# An antibody Fv against a Bacteroidota PIN domain-containing protein

The chosen site on this PIN domain-containing protein from Bacteroidota poses a mixed chemical problem. Its largely helical surface sets aromatic and aliphatic side chains among glutamates and lysines, so a binder must cover greasy patches without stranding the neighbouring charges.

Target sequence: MLYQVIIVVDTNIIFSGVLNPNGRISDLLLNSFQSFDFYAPTFILEELKKHRGKLLQISKLEEHELDFIQGVIIKKVKLIDIENISSKIWEKSLNLVHDVDEFDAPFIALSLQLKSPLWTGDKKLIRGLNKKGFNLVLDTKTISKMR

Starting Fv: VH: EVQLQQSGPELVQPGASVKISCKTSGYLLYYFKMHWVKQSHGKSLEWIGGISPVYDETSYKQSFKDKATLTVDKSSSTAYMELNSLTSEDSAVYYCATLRLLYWGQGTLVTVSA VL: DILLTQSPAILSVSPGERVSFSCRASQSVSNRLHWFQQRINGSPRLLIEYASNLASGIPSRFSGSGSGTDFTLTINSVESEDIADYYCQQDYNTPWTFGSGTKLEIK

Predicted starting complex, target first:
């Protein structure tokens, strides 16, 4: 019987997958549907739109190539409207991240709501939350091993 | 602790305009719609509208479309509501609120002199 | 616009009594009905979200029930600090709307 682990992905994981289509992060996003069920906040779509110029510049991709890669990656990710997360979960998320990085609050809130790990490349966030007893923040190395 | 800090009370003459500020953390302002609510003395609360910087969307209750203008300055993490052509009917306490009305500012009293 | 009708306008009770606040919507709002407390000179404070879910930091003497069009806020043993105005609010459709409020008085 197939078993999938729910994984919340942050904006920079999505960006890294798009920027390096042949890289490890892109491989994990595209080819892990037997192991992982990926989730992210809906606003990542707006982040991709806002940073399109930067994404084209860094990736050296043509516009149609960027659109294709983004489309394929986004199809692997289930999008959640974070305004539906309860006030209790929001307050716990804010308390966890207020002295680490408040801009991570939405991703931590979704991770708490889904009772599932956050995949991030932010080592400062991982260490800061581990010190507070929140250990459901995983780096790419760990995600690779879990596949 | 989450804080929405509004500008202080305004005493203004009829026909004037007023701009109320609401300062909060940059991440709240960016990710969540900021709502504005009117409360006239001794009366219920009335939703004016909301602004979402991440989606670049602004919405208004129809009765406020020609009265209120909502804006955001991302660099200062401040939302604004401008009320124009003030009359005595605009005298009220105005609140900002975010995260589907979980966090509220302290309110800004606007008094329009007769 | 969705009209929220609160009744009664004023509740006057003794400390320790059970009290219930009614909110009726002019059309279904599913579970998108929320309750707020506003003390004198204070900002509104969320008590109950999604009809029945107690907000963080709110005493367990508060509870909510209902769905669709008929909703109830209950305080099972009123305390003096509960003197306030109570409002229901819907976010099912824009414009968002509030009820006219119920004032709780303590005898």
């Amino acid at each position: 019987m197939l078993y999938q682990v729910i994984i919340v992905v942050d904006t920079n994981i999505i960006f890294s997958g798009v920027l390096n289509p042949n890289g490890r992060i892109s491989d994990l996003l595209l080819n892990s549907f037997q192991s992982f069920d990926f989730y992210a906040p809906t606003f990542i779509l707006e982040e991709l739109k806002k940073h399109r110029g930067k994404l084209l510049q860094i990736s050296k991709l043509e516009e149609h190539e960027l659109d294709f890669i983004q489309g394929v990656i986004i199809k692997k990710v289930k999008l959640i409207d974070i305004e539906n997360i309860s006030s209790k979960i929001w307050e716990k998320s804010l308390n966890l991240v207020h002295d680490v990085d408040e801009f991570d609050a939405p991703f931590i809130a979704l991770s708490l709501q889904l009772k599932s790990p956050l995949w991030t490349g932010d080592k400062k966030l991982i260490r800061g939350l581990n010190k507070k007893g929140f250990n459901l923040v995983l780096d790419t190395k760990t995600i690779s091993k879990m596949r | 602790e989450v804080q929405l800090q509004q500008s202080g009370p305004e005493l203004v003459q009829p026909g004037a305009s007023v701009k109320i500020s609401c300062k909060t953390s940059g991440y709240l302002l960016y990710y969540f719609k900021m709502h504005w609510v009117k409360q006239s003395h001794g009366k219920s609360l009335e939703w004016i509208g909301g602004i979402s910087p991440v989606y670049d969307e602004t919405s208004y209750k129809q009765s406020f479309k020609d009265k209120a203008t909502l804006t955001v300055d991302k660099s200062s993490s401040t939302a604004y509501m401008e009320l124009n052509s003030l009359t005595s009917e605009d005298s009220a306490v105005y609140y900002c609120a975010t995260l589907r009305l979980l966090y509220w500012g302290q309110g800004t009293l606007v008094t329009v002199s007769a | 616009d969705i009209l929220l009708t609160q009744s009664p306008a004023i509740l006057s009770v003794s400390p320790g009594e059970r009290v219930s606040f009614s909110c009726r919507a002019s059309q279904s709002v599913s579970n998108r009905l929320h309750w707020f407390q506003q003390r004198i000179n204070g900002s509104p404070r969320l008590l109950i979200e999604y009809a029945s879910n107690l907000a963080s930091g709110i005493p367990s003497r508060f509870s909510g029930s209902g769905s669709g069009t008929d909703f109830t806020l209950t305080i099972n043993s009123v305390e003096s600090e509960d003197i306030a105005d109570y409002y229901c609010q819907q976010d099912y459709n824009t414009p968002w709307t509030f009820g006219s409020g119920t004032k709780l008085e303590i005898k």

All structures and effects on binding here are computed predictions, not measurements. Binder residues are marked VH or VL and numbered sequentially along each chain; residues without a chain label are the target's.

## The heavy-chain loops and the aromatic patch

The first candidate carries VH Y30N + VH Y55R + VL A55I, and its predicted hold on the target is far looser than the starting design's. Originally, VH Y30 hydrogen-bonds to target E47 and K50, VH Y55 lies against F43 and E46, and VL A55 grazes S87 and K88. The candidate has no reliable modelled pose. Removing two contacting rings could be costly, but the replacements cannot be judged separately.

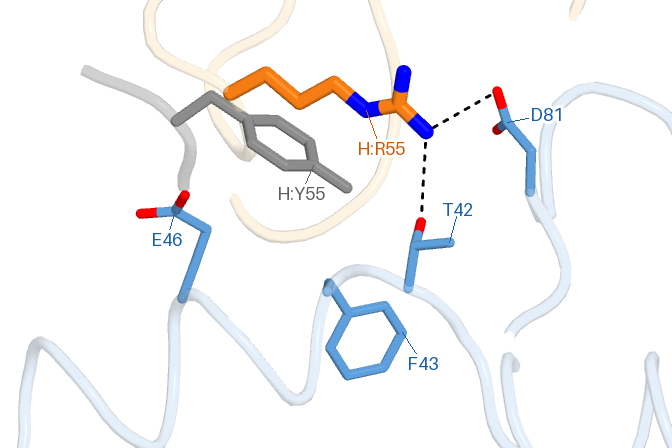
VH Y55R near target F43 and E46, with the old side chain gray, the new one orange and target residues blue. Only one of the repeated predictions is pictured each time, with dashes for its possible hydrogen bonds; only those that persist from model to model count as bonds in the text.

The binder bearing VH Y27V is predicted to outperform the starting design and becomes the best design so far. The tyrosine spans target L94, E102, F103 and A105, while valine touches only L94. However, VH L28 now reaches F103 and VH D56 forms a salt bridge with K50, though it also nears the like-charged E46. A smaller side chain may let the loop settle differently.

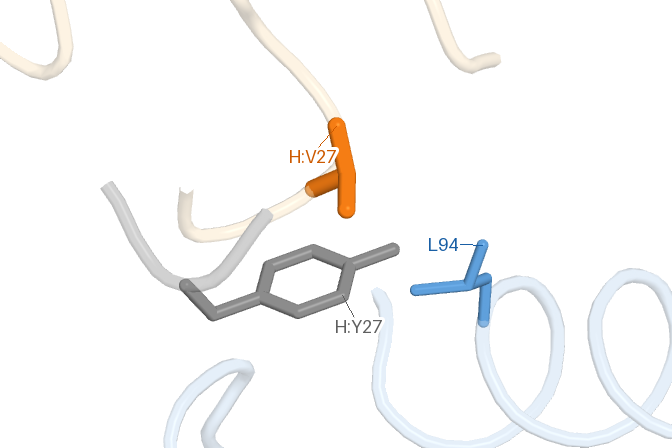
VH Y27V beside target L94, with the old binder laid onto the new pose.

Given VH Y30M, the candidate is expected to fall short of the best design so far. Methionine rests on target F103 but gives up the tyrosine's hydrogen bonds to E47 and K50. This charged pair probably favors a partner with a polar tip.

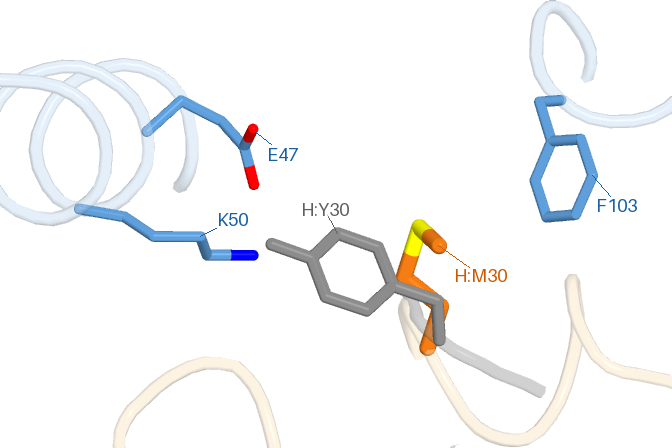
VH Y30M with target E47, K50 and F103.

VH S52Y + VH R100K + VH L102F is predicted to reduce affinity. VH position 52 makes no steady contact before or after, and VH 102 stays against target S87. The lysine still lies on E83 but lacks the arginine's hydrogen bonds to the E83 and I85 backbone, and the VH D56 salt bridge disappears. Lost polar contacts may explain the decline, though no replacement is isolated.

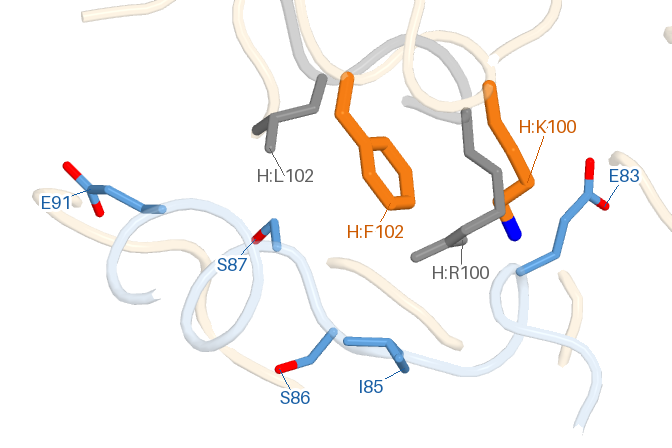
VH R100K + VH L102F near target E83, I85 and S87.

With VH Y103V + VL Y50T + VL S56D, the modelled hold is far looser, and no dependable pose emerges. Beforehand, VH Y103 covers target L94, VL Y50 brushes E83 and N84, and VL S56 hydrogen-bonds to E91. Shrinking two rings while placing an aspartate near a glutamate is a plausible, unconfirmed cause.

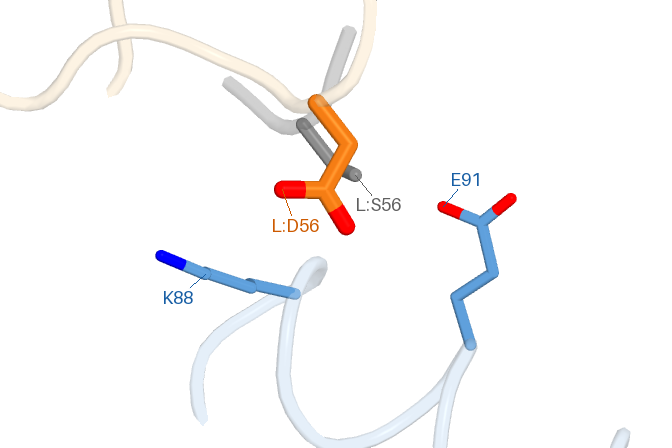
VL S56D with target K88 and E91.

The candidate bearing VH G26P + VH P53A + VH V54I outperforms the best design so far in predicted binding, and all three replacements carry forward. Proline packs against target F103, where glycine only skimmed L94 and E102. VH A53 remains marginal to K50, and VH I54 keeps valine's contact with F43 and backbone hydrogen bond to K50. VH Y30 also reaches F103, while VH L28 leaves it and the VH D56 salt bridge is lost. Rearranged packing around F103 may account for the joint gain.

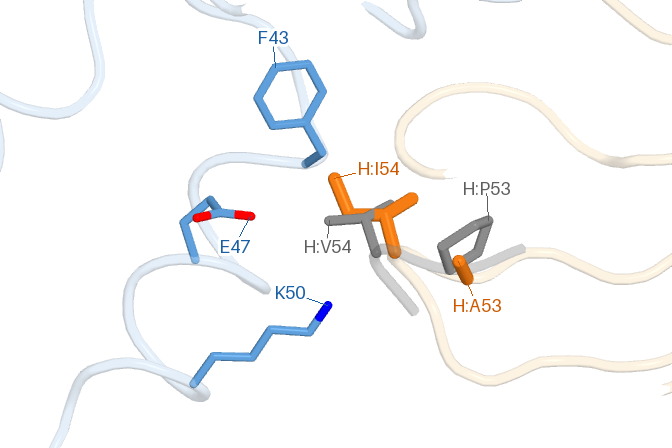
VH V54I + VH P53A near target F43, E47 and K50.

Given VH V27Y, binding is expected to fall below that of the best design so far. Valine now touches target E102, and the restored tyrosine spreads over L94, E102 and F103. Broader contact again scores less well, suggesting that the ring compromises the fit of the surrounding loop.

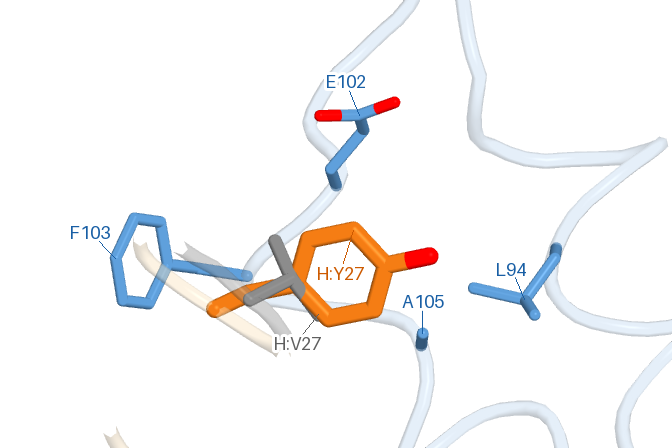
VH V27Y with target L94, E102, F103 and A105.

VH V27I + VH I54K + VL A55P is computed to reduce affinity sharply. The prediction gives no trustworthy pose to compare with VH V27 on target E102, VH I54 on F43 and VL A55 just reaching K88. A lysine beside F43 and K50 could be unwelcome, but either other replacement may contribute.

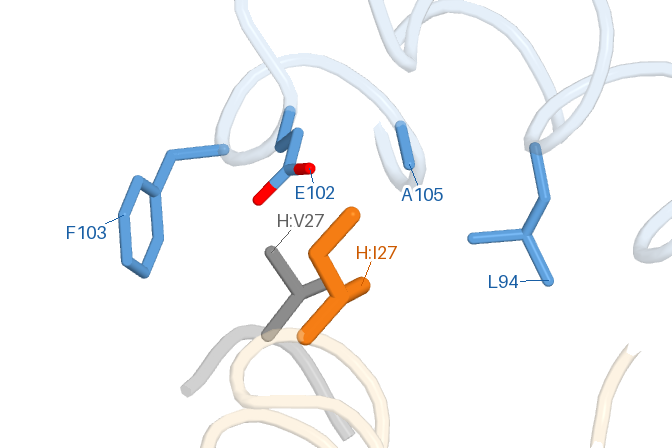
VH V27I with target L94, E102, F103 and A105.

## The backbone near target E83 and the flanking packing

The replacement VH R100M loosens the predicted hold. Arginine lies along target E83 and donates hydrogen bonds to the backbone of E83 and I85, whereas methionine packs on W90. With neither a charge nor a side-chain donor, it apparently cannot make up for those interactions.

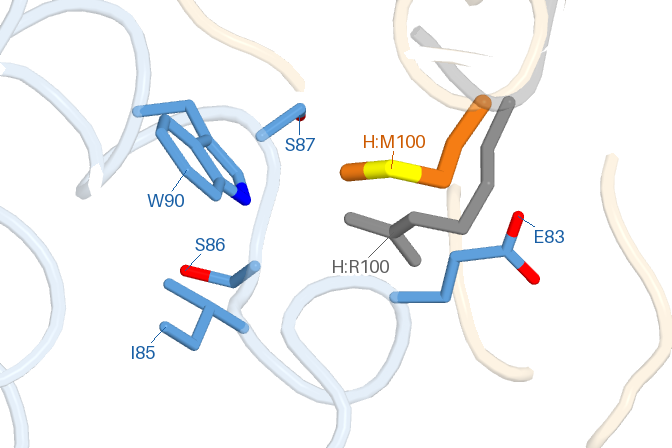
VH R100M with target E83, I85 and W90.

The binder bearing VH V27Y + VH Y30R + VH L102I is predicted to underperform the best design so far by a wide margin. VH Y27 contacts target F103 in place of E102. VH R30 forms a salt bridge with E47 but loses the hydrogen bond to K50, and VH I102 keeps S87 while losing E91. VH Y31 also loses its hydrogen bond to the F103 backbone. The tyrosine at VH 27 is already unfavorable alone, but the other replacements' share is unknown.

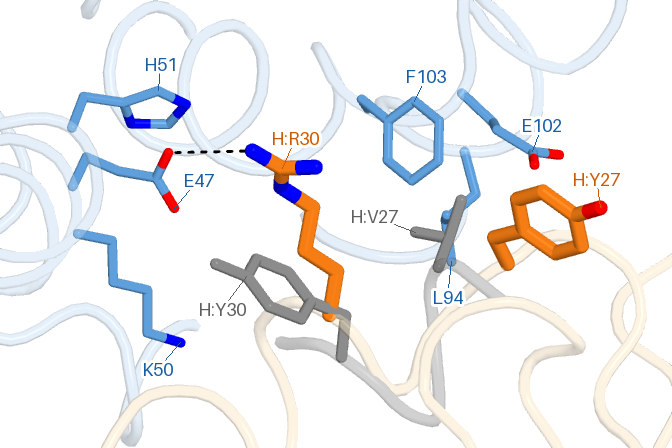
VH Y30R + VH V27Y near target E47, K50, E102 and F103.

Given VH R100K alone, the candidate is expected to roughly equal the best design so far, which keeps its arginine. Here lysine preserves both the packing on target E83 and the hydrogen bonds to the E83 and I85 backbone. Set beside methionine, this suggests that a long, positively charged donor is what counts, and that lysine need not explain the earlier combination's decline.

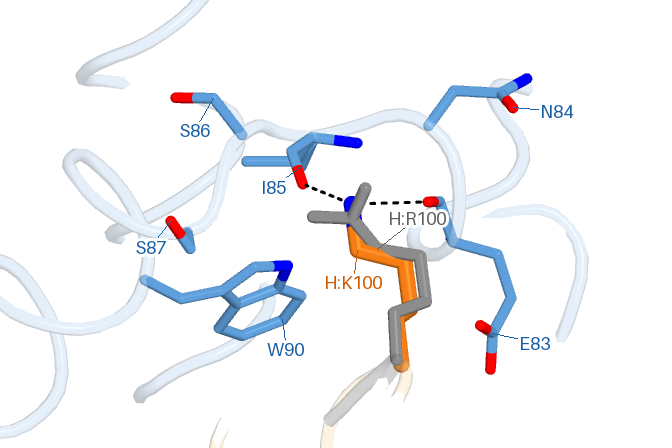
VH R100K with target E83, I85 and W90.

VH P26G + VH I54L + VH L99N is predicted to enhance affinity, and this candidate becomes the best design so far. The restored glycine only grazes target F103, and asparagine largely withdraws from W90. Leucine lies against F43 and E46 without the backbone hydrogen bond to K50. Meanwhile, VH L28 gains W90, and VH Y31 and VH F32 gain I82. Better hydrophobic seating may outweigh the lost contacts, which include VH R100's hydrogen bond to the E83 backbone, but the credit belongs to the set.

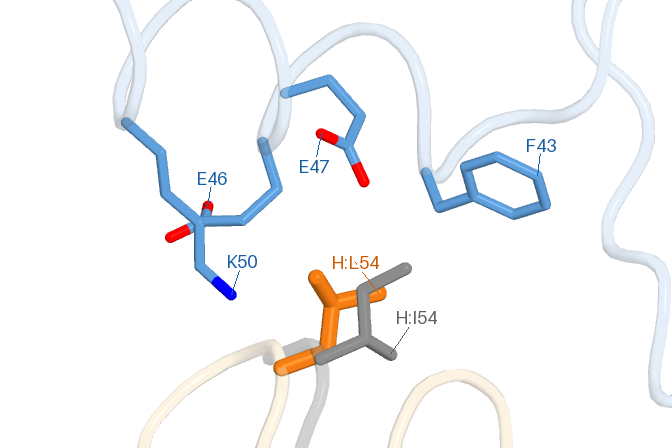
VH I54L with target F43, E46, E47 and K50.

With VH V27I alone, the computed hold is far looser. Valine sits against target E102 and F103, while isoleucine moves to L94. VH L28 shifts from W90 to F103, VH Y30 leaves F103 and VH Y31 leaves I82. Despite new contacts elsewhere, one extra methylene seems enough to unsettle the loop.

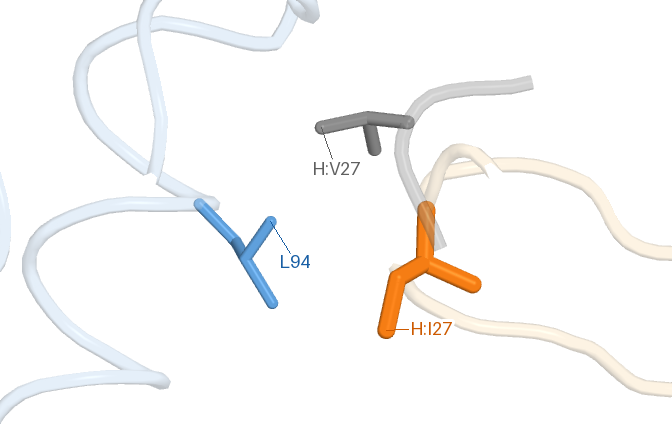
VH V27I beside target L94, with the old binder laid onto the new pose.

The candidate bearing VH G26I + VH Y31F + VH L102G underperforms the best design so far in predicted binding. Isoleucine adds packing on target F103, and glycine nearly abandons S87. Phenylalanine keeps the tyrosine's contacts with F43, I82, F103 and P106 but cannot hydrogen-bond to the F103 backbone. VH R100 also trades its salt bridge with E83 for a backbone hydrogen bond. The missing hydroxyl is one possible cause among several.

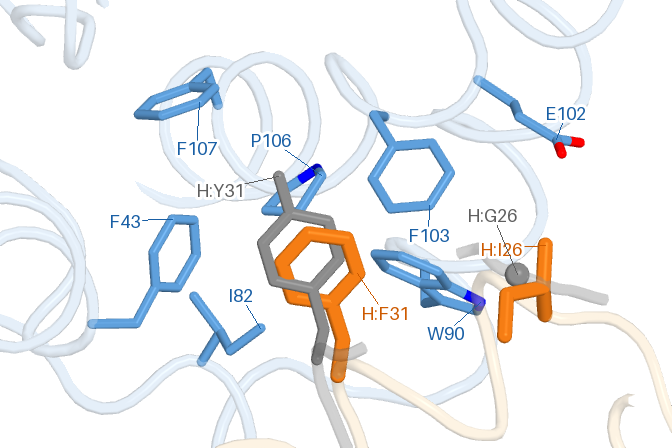
VH Y31F + VH G26I near target F43, I82, F103 and P106.

## The light-chain edge and target K88 to E91

Given VH Y31F + VH Y103R + VL Y50L, binding is expected to fall far short of the best design so far. VH F31 adds contact with target W90 but again lacks the backbone hydrogen bond. VH Y103 packs against and hydrogen-bonds to W90 and E91, whereas arginine offers only a salt bridge to E91. VL L50 loses the tyrosine's faint contact with E83 and N84. The new charge pair apparently cannot offset the combined losses.

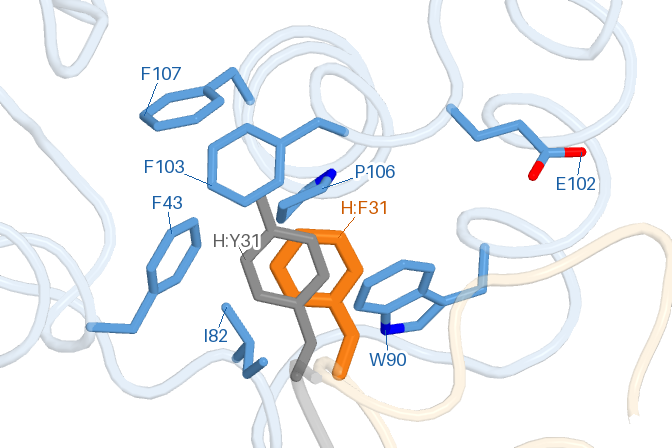
VH Y31F with target F43, I82, W90, F103 and P106.

VL L54Q is predicted to be about neutral for affinity and is not kept. Leucine and glutamine both just reach target K88, so this peripheral position probably contributes little through its side chain. VH R100 again swaps its E83 salt bridge for a backbone hydrogen bond, here without evident net cost.

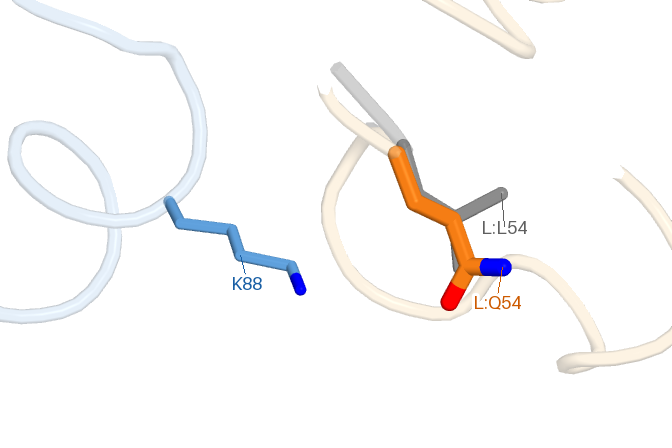
VL L54Q beside target K88.

The replacement VL S56G leaves the predicted hold neither tighter nor looser, and serine stays. Serine rests against target K88, while glycine only skims S87 and K88, suggesting that this contact is dispensable.

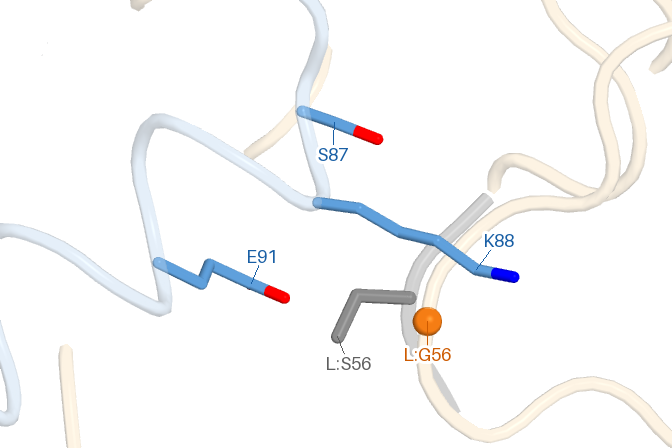
VL S56G with target S87, K88 and E91.

## What the target wants from a binder

The best design overall differs from the start by VH Y27V + VH P53A + VH V54L + VH L99N. It has a confidently modelled interface and is predicted to bind far better than the starting Fv.

Final Fv: VH: EVQLQQSGPELVQPGASVKISCKTSGVLLYYFKMHWVKQSHGKSLEWIGGISALYDETSYKQSFKDKATLTVDKSSSTAYMELNSLTSEDSAVYYCATNRLLYWGQGTLVTVSA VL: DILLTQSPAILSVSPGERVSFSCRASQSVSNRLHWFQQRINGSPRLLIEYASNLASGIPSRFSGSGSGTDFTLTINSVESEDIADYYCQQDYNTPWTFGSGTKLEIK

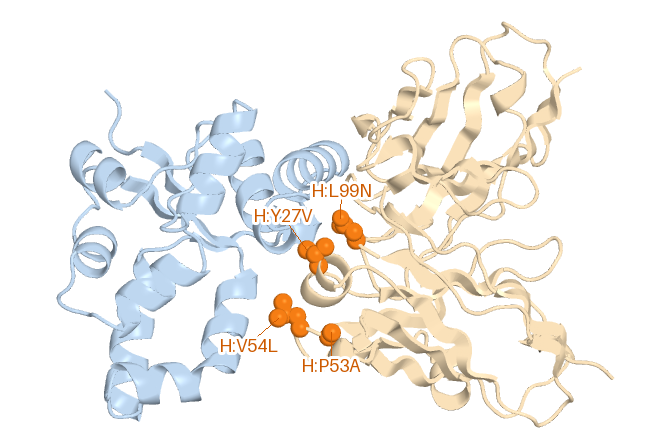
The whole final complex, with the target pale blue, the binder pale orange and side chains that differ from the start as orange spheres.

The predictions favor an interface led by CDR-H1, covering target F43, I82, W90, F103 and P106. VH 27 does best as a compact valine, with both tyrosine and isoleucine scoring lower. VH L28, VH Y31 and VH F32 supply hydrophobic and aromatic packing, joined by VH L54 and VH Y55 over F43 and E46.

The charged border favors side chains that both pack and hydrogen-bond: tyrosine at VH 30 for target E47, and arginine or lysine at VH 100 for E83 and the nearby backbone. VH Y31 and VH Y103 also play both roles, though they are only replaced in combinations. In the light chain, VL R32 and VL E49 hydrogen-bond to N84 and S87 but remain untested, while VL 54 and VL 56 each tolerate the one replacement tried alone.

The predictions argue against enlarging VH 27, putting methionine at VH 30 or VH 100, and removing several interface tyrosines together. An added contact or salt bridge is a poor guide on its own, because the neighbouring residues may lose more than the replacement gains.